# Reading a minibinder interface on a tick protein

The surface covered by the binder combines a largely hydrophobic helical stretch near the target's N-terminus with charged and polar residues farther along the chain. The target is a putative secreted protein from the tick Ixodes ricinus, and the 73-residue binder meets it mainly through its own second and third helices.

Target sequence: MARFIRVVLVILLAYQYADVVNGAADENSLPEFVKNKRDLFGKLKEICYKEYNTRVVASPDLRNCRVTCATGLFHGLFGSGSTVSLKSHEPCDNDAYCDKGQCVYFA

Starting binder: NFLKELLKNPEFRKELREQIKILKIERKIVDKRIEELESQEEDSEEKKMAINQLDKQQAVYTNVITFREKLLN

The two are predicted to dock like this:
């Protein structure tokens, strides 16, 4: 029993690593309206770390003021609540920023 | 199913709790390595690649821990 469980868990670790690598976004996934992609992506990593204890961003969704963090198997299929609302004036479009989780346009 | 029957077994549940404990210690070690690298003012490509690899290792620990915690609930 214990040996079988350990073998399964080792195989699962290798699969989990591949899942994280394949699902990880990077700063180049950010849209062209983002002026400093490195700075914003660093902020998204920090948000995911604070909320879900993961430094890997699965999917930024700036136009909807959300970021999906890499948690659980299959991008959170077995872990709920991996998406965080952006509320701190992150850019969400040309001349727009996130306020209270909504994309708000300038005049 | 077979997994549901295993989750009723006290020895299996004990093993899951022990694995979560060990995985959290290992994740903390990875977090410390990231903090050490980030405290360096150097901004080389080698440093960026090392942090990127450590970020992925840290996320794998979180995924595996979260999955096991969900099984126990």
């Amino acid at each position: 029993m214990a040996r079988f469980i350990r073998v399964v868990l080792v195989i699962l670790l290798a699969y989990q690593y591949a899942d994280v690598v394949n699902g990880a976004a990077d700063e180049n996934s950010l849209p062209e309206f983002v002026k400093n992609k490195r700075d914003l992506f660093g902020k998204l990593k920090e948000i995911c770390y604070k909320e879900y204890n993961t430094r890997v961003v699965a999917s930024p969704d700036l136009r909807n003021c959300r970021v999906t963090c890499a948690t659980g198997l299959f991008h959170g299929l077995f872990g709920s609540g991996s998406t965080v609302s952006l509320k701190s004036h992150e850019p969400c479009d040309n001349d727009a920023y996130c306020d209270k989780g909504q994309c708000v346009y300038f005049a | 199913n077979f997994l549901k029957e295993l989750l009723k077994n006290p020895e299996f549940r004990k093993e899951l709790r022990e694995q979560i404990k060990i995985l959290k210690i290992e994740r903390k070690i990875v977090d410390k390595r990231i903090e050490e690298l980030e405290s360096q003012e150097e901004d080389s490509e080698e440093k960026k690649m090392a942090i990127n690899q450590l970020d992925k290792q840290q996320a794998v620990y979180t995924n595996v821990i979260t999955f096991r915690e969900k099984l126990l609930n």

All structures and binding changes here are computed, not measured. Every mutation is in the binder, and each mutant is compared with the baseline, the best design up to that point.

## The ends of the binder's helices

R68L is predicted to make the binder hold the target more tightly. Near the end of helix 3, Leu68 rests on target Leu9 as Arg68 did, but without bringing a charge, which plausibly suits this oily partner better. Elsewhere, binder Gln19 and Glu26 engage target Arg6, and binder Tyr61 reaches target Leu13. This mutant becomes the baseline.

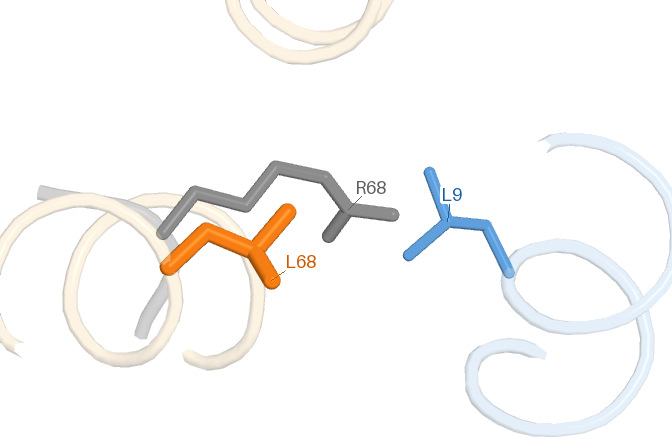
R68L beside target Leu9, with the old side chain gray, the new one orange and target residues blue. These views use one predicted model apiece and draw its polar contacts as dashes; a bond that most other predictions lack is treated as absent in the text.

F12Q+E38R probably impairs binding. In helix 2, Gln12 retains the contact Phe12 made with target Ile5. Arg38 forms a salt bridge with target Glu46 but also sits near the positive target Arg55, which Glu38 only grazed. Repulsion or the more polar residue against Ile5 could be responsible, and both mutations are dropped.

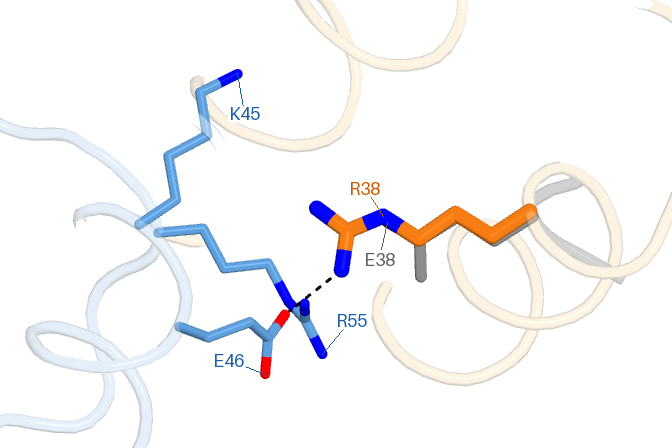
E38R with target Lys45, Glu46 and Arg55.

## Helix 3 along the target's N-terminal helix

For K56R+Y61D, the predicted verdict is worse binding. Binder Lys56 lies against target Tyr17, Val20 and Val21, whereas Arg56 misses Val21. Binder Asp61 keeps little of the tyrosine's contact with target Leu13, and the links to target Arg6 disappear. Both mutations give up hydrophobic packing, so either may contribute. The baseline stands.

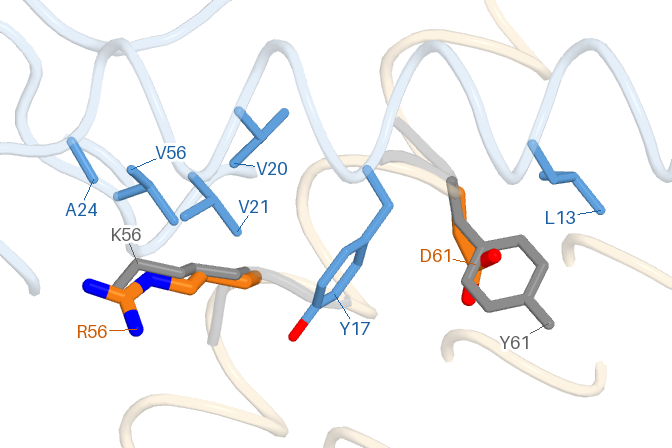
K56R+Y61D with target Leu13, Tyr17, Val20 and Val21.

V60W+N63W is modelled as a strongly affinity-reducing change. Binder Val60 nestles among target Leu13, Gln16, Tyr17 and Val20, but Trp60 reaches only Tyr17. Trp63 adds contacts with target Leu13 and Leu73 while losing the hydrogen bond from Asn63 to the target's Gly72 backbone. Two bulky rings may prevent the helix from seating closely, and neither is kept.

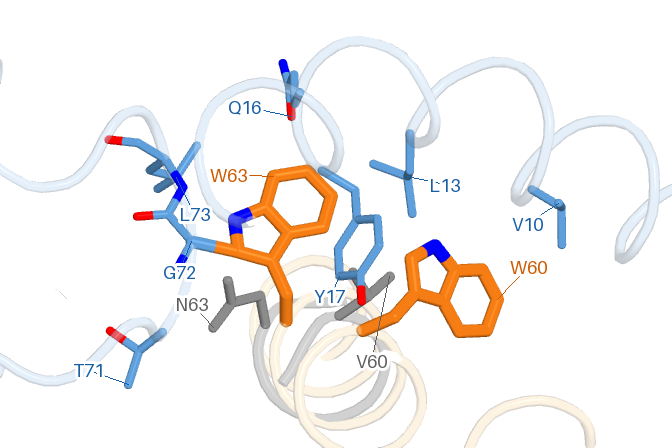
V60W+N63W with target Leu13, Gln16, Tyr17, Gly72 and Leu73.

With V60I, the binder is expected to hold the target more loosely. Ile60 touches the same target residues as valine, yet binder Lys56 loses target Tyr17. That one extra carbon should hurt suggests there is little spare room here. Valine stays.

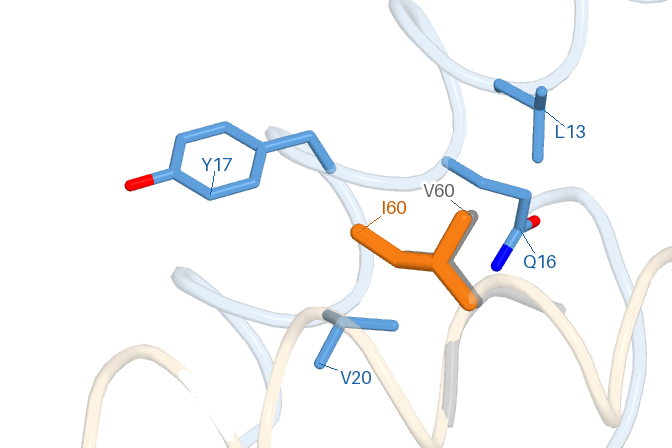
V60I among target Leu13, Gln16, Tyr17 and Val20.

## The middle of helix 2

R27L+I34L probably makes no difference to binding. Binder Arg27 only skims target Asn53, and Leu27 finds no consistent partner. Leu34 takes over the packing of isoleucine against target Arg55. Binder Asp31 loses its hold on target Tyr49 at no evident cost, hinting that this contact is dispensable. The baseline is unchanged.

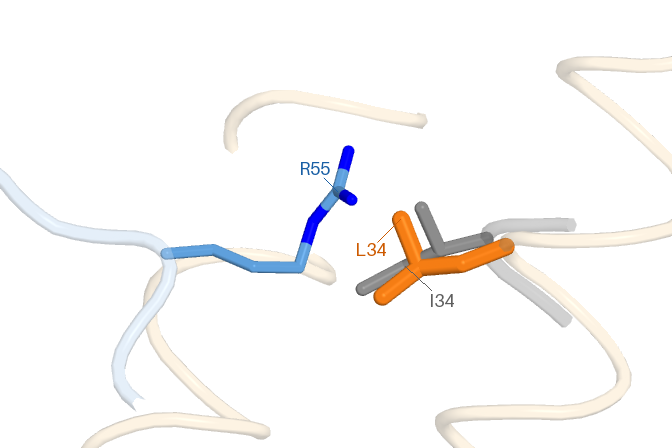
I34L beside target Arg55.

## Around target Tyr17

The computed verdict on Q53E+V60A is improved binding. In helix 3, Glu53 hydrogen-bonds to target Tyr17, which Gln53 hardly reached. Ala60 keeps only target Gln16 and Tyr17 as partners, but binder Gln57 now meets Tyr17 and binder Ala59 meets target Val20. A smaller residue may let the helices settle together, consistent with the isoleucine and tryptophan results, though the new hydrogen bond could also explain the gain. Both mutations enter the baseline.

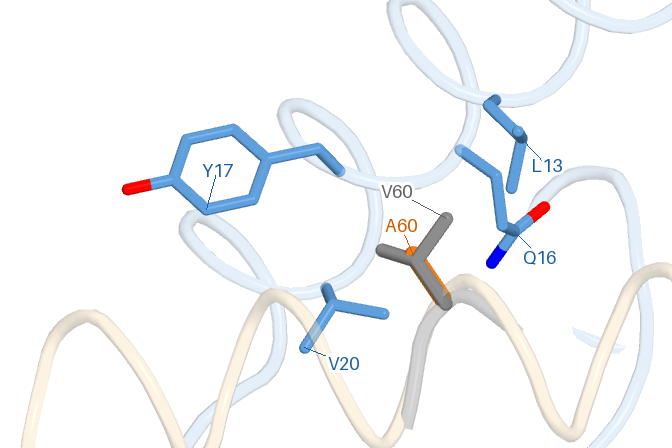
V60A with target Leu13, Gln16, Tyr17 and Val20.

## Near target Phe78 and Ile5

K70M comes out as an affinity-neutral change in the prediction. At the end of helix 3, lysine and methionine both merely brush target Phe78, so a more hydrophobic side chain apparently has little to gain. Lys70 stays.

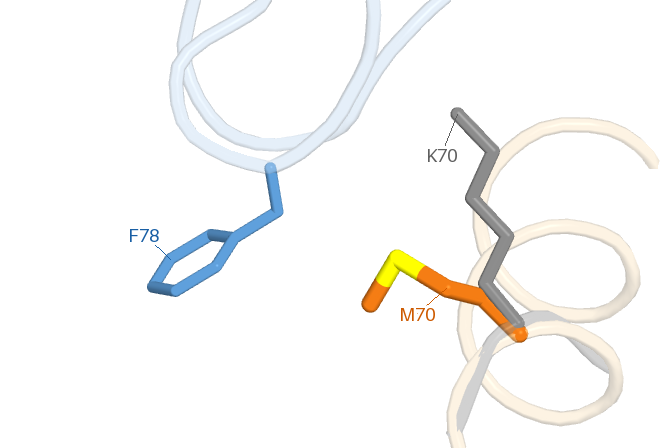
K70M near target Phe78.

L16F is predicted to loosen the binder's hold. In helix 2, both leucine and phenylalanine make only marginal contact with target Ile5, and the contacts do not explain the loss. Leu16 is retained.

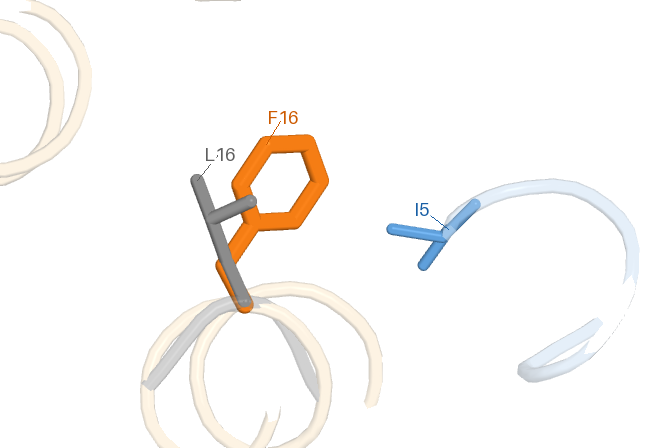
L16F near target Ile5.

## The target-facing side of helix 3

K56Q probably impairs binding severely. The mutant yields no reliable bound arrangement, so its contacts cannot be read. Binder Lys56 lies across target Tyr17, Val20 and Val21, presumably using its long hydrocarbon stem, and glutamine offers less nonpolar surface for that job. The mutation is discarded.

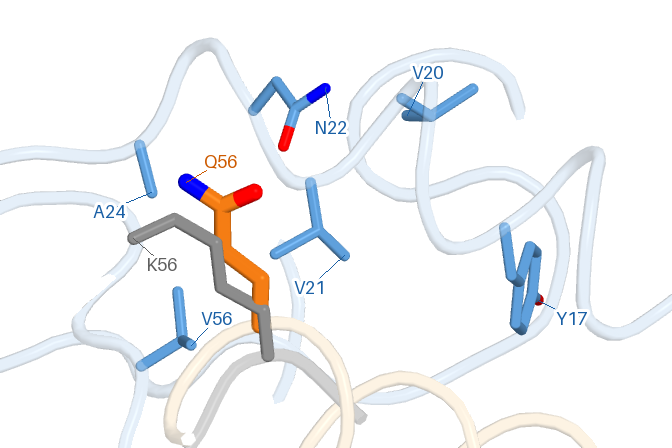
K56Q with target Tyr17, Val20, Val21 and Ala24.

For V64K, the predicted verdict is much worse binding. Binder Val64 fits against target Leu12, Leu13 and Gln16, while Lys64 keeps only Leu13, and the binder's links to target Arg6 are lost too. A long, charged side chain seems poorly suited to this leucine-lined site. Valine stays.

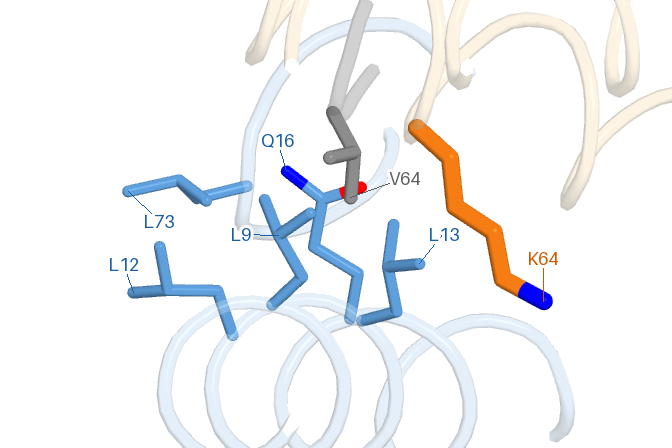
V64K with target Leu12, Leu13 and Gln16.

Q58S is modelled as an affinity-neutral change. Binder Gln58 hydrogen-bonds to target Asn53 and to the backbone of that residue and target Arg55. The shorter serine loses these bonds, and Arg55 switches its salt bridge from binder Glu38 to binder Asp31. The glutamine's network therefore looks less important than its appearance suggests, though Gln58 remains in the baseline.

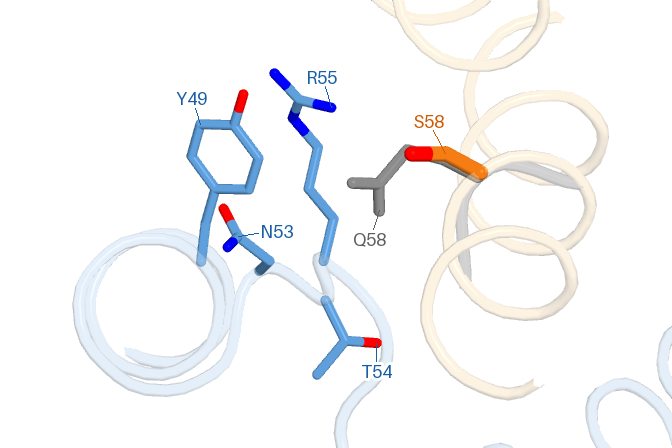
Q58S with target Tyr49, Asn53, Thr54 and Arg55.

With Y61F, the binder is expected to hold the target about as well as the baseline does. Either ring leans on target Leu13, so the tyrosine hydroxyl appears to add little. Tyr61 is kept.

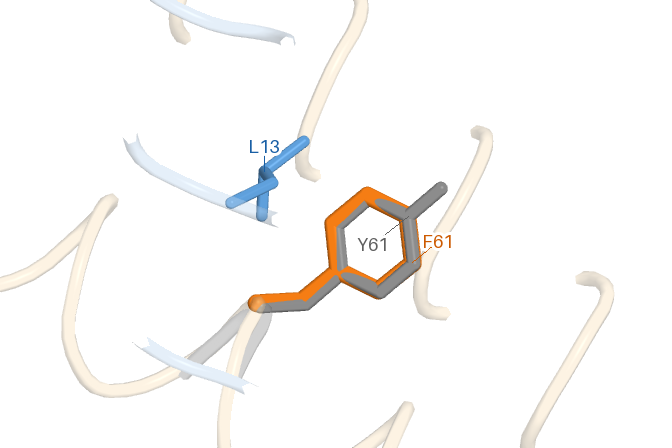
Y61F beside target Leu13.

## Around target Lys45 and Arg55

D55I+Q58H probably weakens binding greatly, and no dependable complex emerges. In the baseline, helix 3 uses Asp55 to form a salt bridge with target Lys45 and to pack against target Arg55. Isoleucine cannot pair with a charge. Since position 58 tolerates serine, losing the aspartate is the likelier cause, although the bulkier histidine may also interfere. Neither mutation is kept.

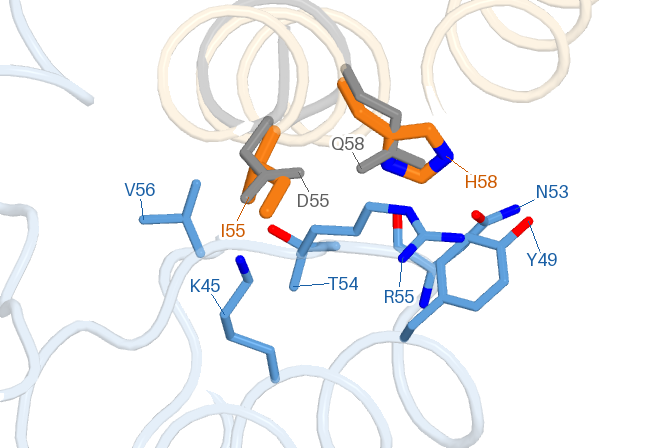
D55I+Q58H laid onto the earlier design's pose, with target Lys45, Tyr49, Asn53 and Arg55.

The computed verdict on R27M+D55E is far worse binding, again without a trustworthy bound structure. Binder Arg27 makes only glancing contact with target Asn53, and leucine was tolerated there, which points suspicion at Glu55. It preserves the negative charge but is one carbon longer, so the site by target Lys45 may need the right reach as well. Neither mutation is tested alone, and the baseline stands.

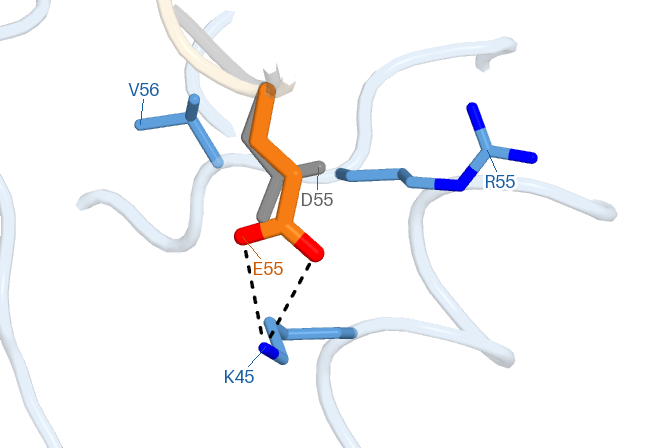
D55E with target Lys45, Arg55 and Val56.

## Along the target's N-terminal helix

F12L+E53W is predicted to be an affinity-neutral change. Binder Leu12 rests on target Ile5 as phenylalanine did. Binder Trp53 still hydrogen-bonds to target Tyr17 and also packs against it, while binder Gln19 loses target Arg6. Both positions seem accommodating, unless opposite effects cancel. The pair is not carried forward.

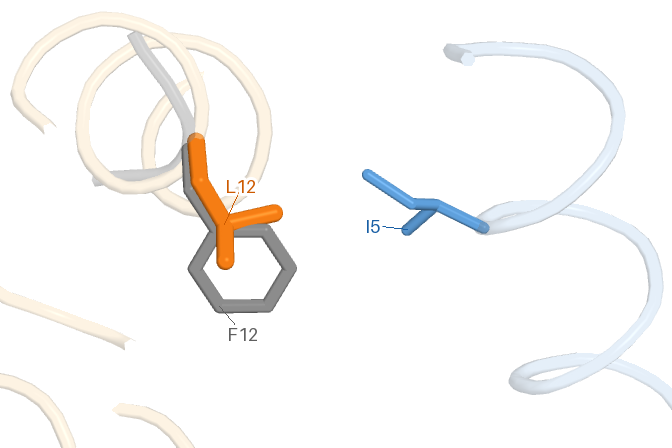
F12L beside target Ile5.

With E15D+K56F, the binder is expected to hold the target more tightly. In helix 2, Asp15 keeps target Ala2 but gives up target Ile5, which binder Gln19 now reaches. In helix 3, Phe56 covers target Tyr17, Val20 and Val21 as lysine did, and adds target Ala24 and Val56. A broad nonpolar ring plausibly suits this patch, in keeping with the poorer glutamine and arginine mutants, but its effect cannot be separated from that of Asp15. Both join the baseline.

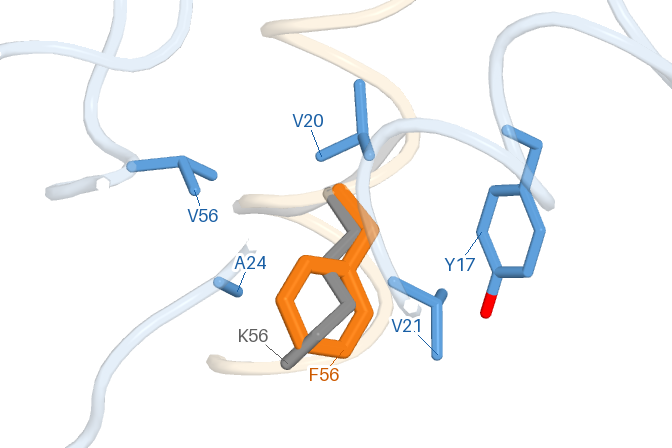
K56F with target Tyr17, Val20, Val21, Ala24 and Val56.

## Near target Leu73 and Tyr49

Y61H+F67M probably leaves binding about the same. In helix 3, His61 maintains a ring against target Leu13. The flexible Met67 keeps the phenylalanine's contact with target Leu73 and also reaches target Leu12 and Phe78. More contacts do not bring a clear predicted benefit, and the baseline is unchanged.

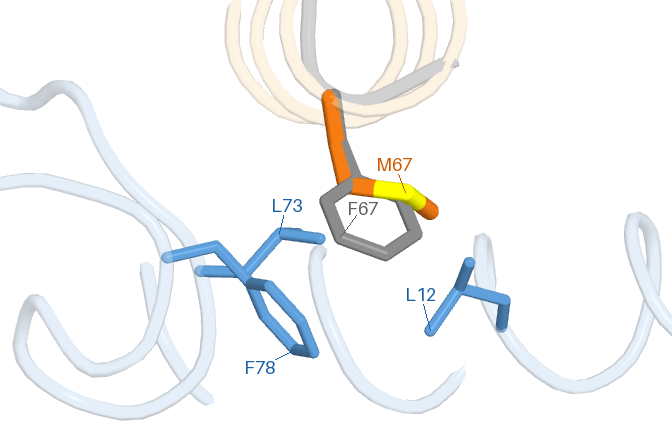
F67M with target Leu12, Leu73 and Phe78.

For D31N, the predicted verdict is steady binding. In helix 2, asparagine preserves the aspartate's hydrogen bond to target Tyr49 but not its packing there. The negative charge seems unnecessary at this position, and the baseline keeps Asp31.

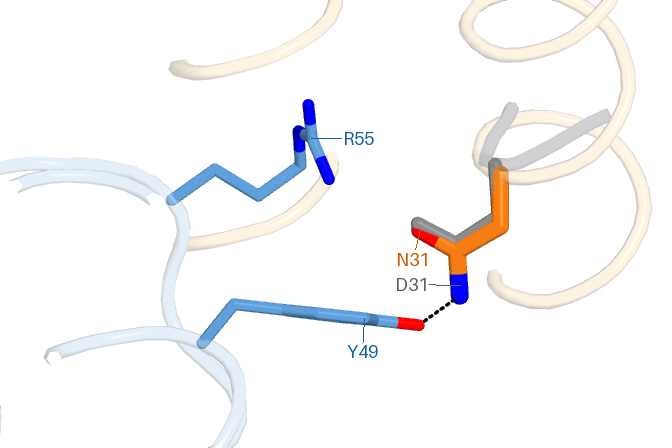
D31N with target Tyr49 and Arg55.

## The interface as a whole

The best design carries E15D+Q53E+K56F+V60A+R68L. It is predicted to bind far better than the starting design, with a confidently modelled interface.

Final binder: NFLKELLKNPEFRKDLREQIKILKIERKIVDKRIEELESQEEDSEEKKMAINELDFQQAAYTNVITFLEKLLN

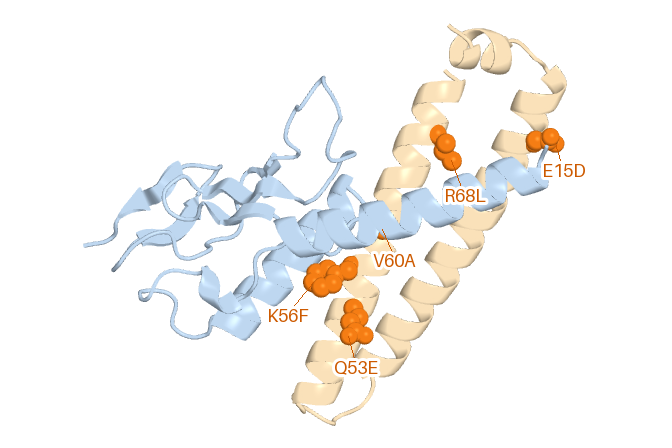
The final complex, with the target pale blue, the binder pale orange and side chains that differ from the start shown as orange spheres.

The predictions favor a nonpolar stripe on binder helix 3, sized to fit the target's N-terminal helix. That means phenylalanine at binder position 56 over target Tyr17, Val20 and Val21, a small residue such as alanine at 60, valine at 64 against target Leu12 and Leu13, and leucine at 68 against target Leu9. The support for Phe56 and Ala60 comes partly from paired mutations. A ring at binder position 61 and a hydrophobic side chain at 67 complete the stripe, with some freedom of choice.

On the polar side, the predictions favor keeping binder Asp55 beside target Lys45 and Arg55, since both mutants that replace it lose a reliable pose. Binder Asn63, bonded to the target's Gly72 backbone, is also a cautious keep. Binder positions 31, 58 and 70 tolerate the substitutions tried.

The changes to avoid, on these predictions, are extra bulk at binder position 60, lysine at 64, glutamine at 56 and phenylalanine at 16. Aspartate at binder position 61 and a positive charge close to target Arg55 are also suspect, though each appears only in a pair.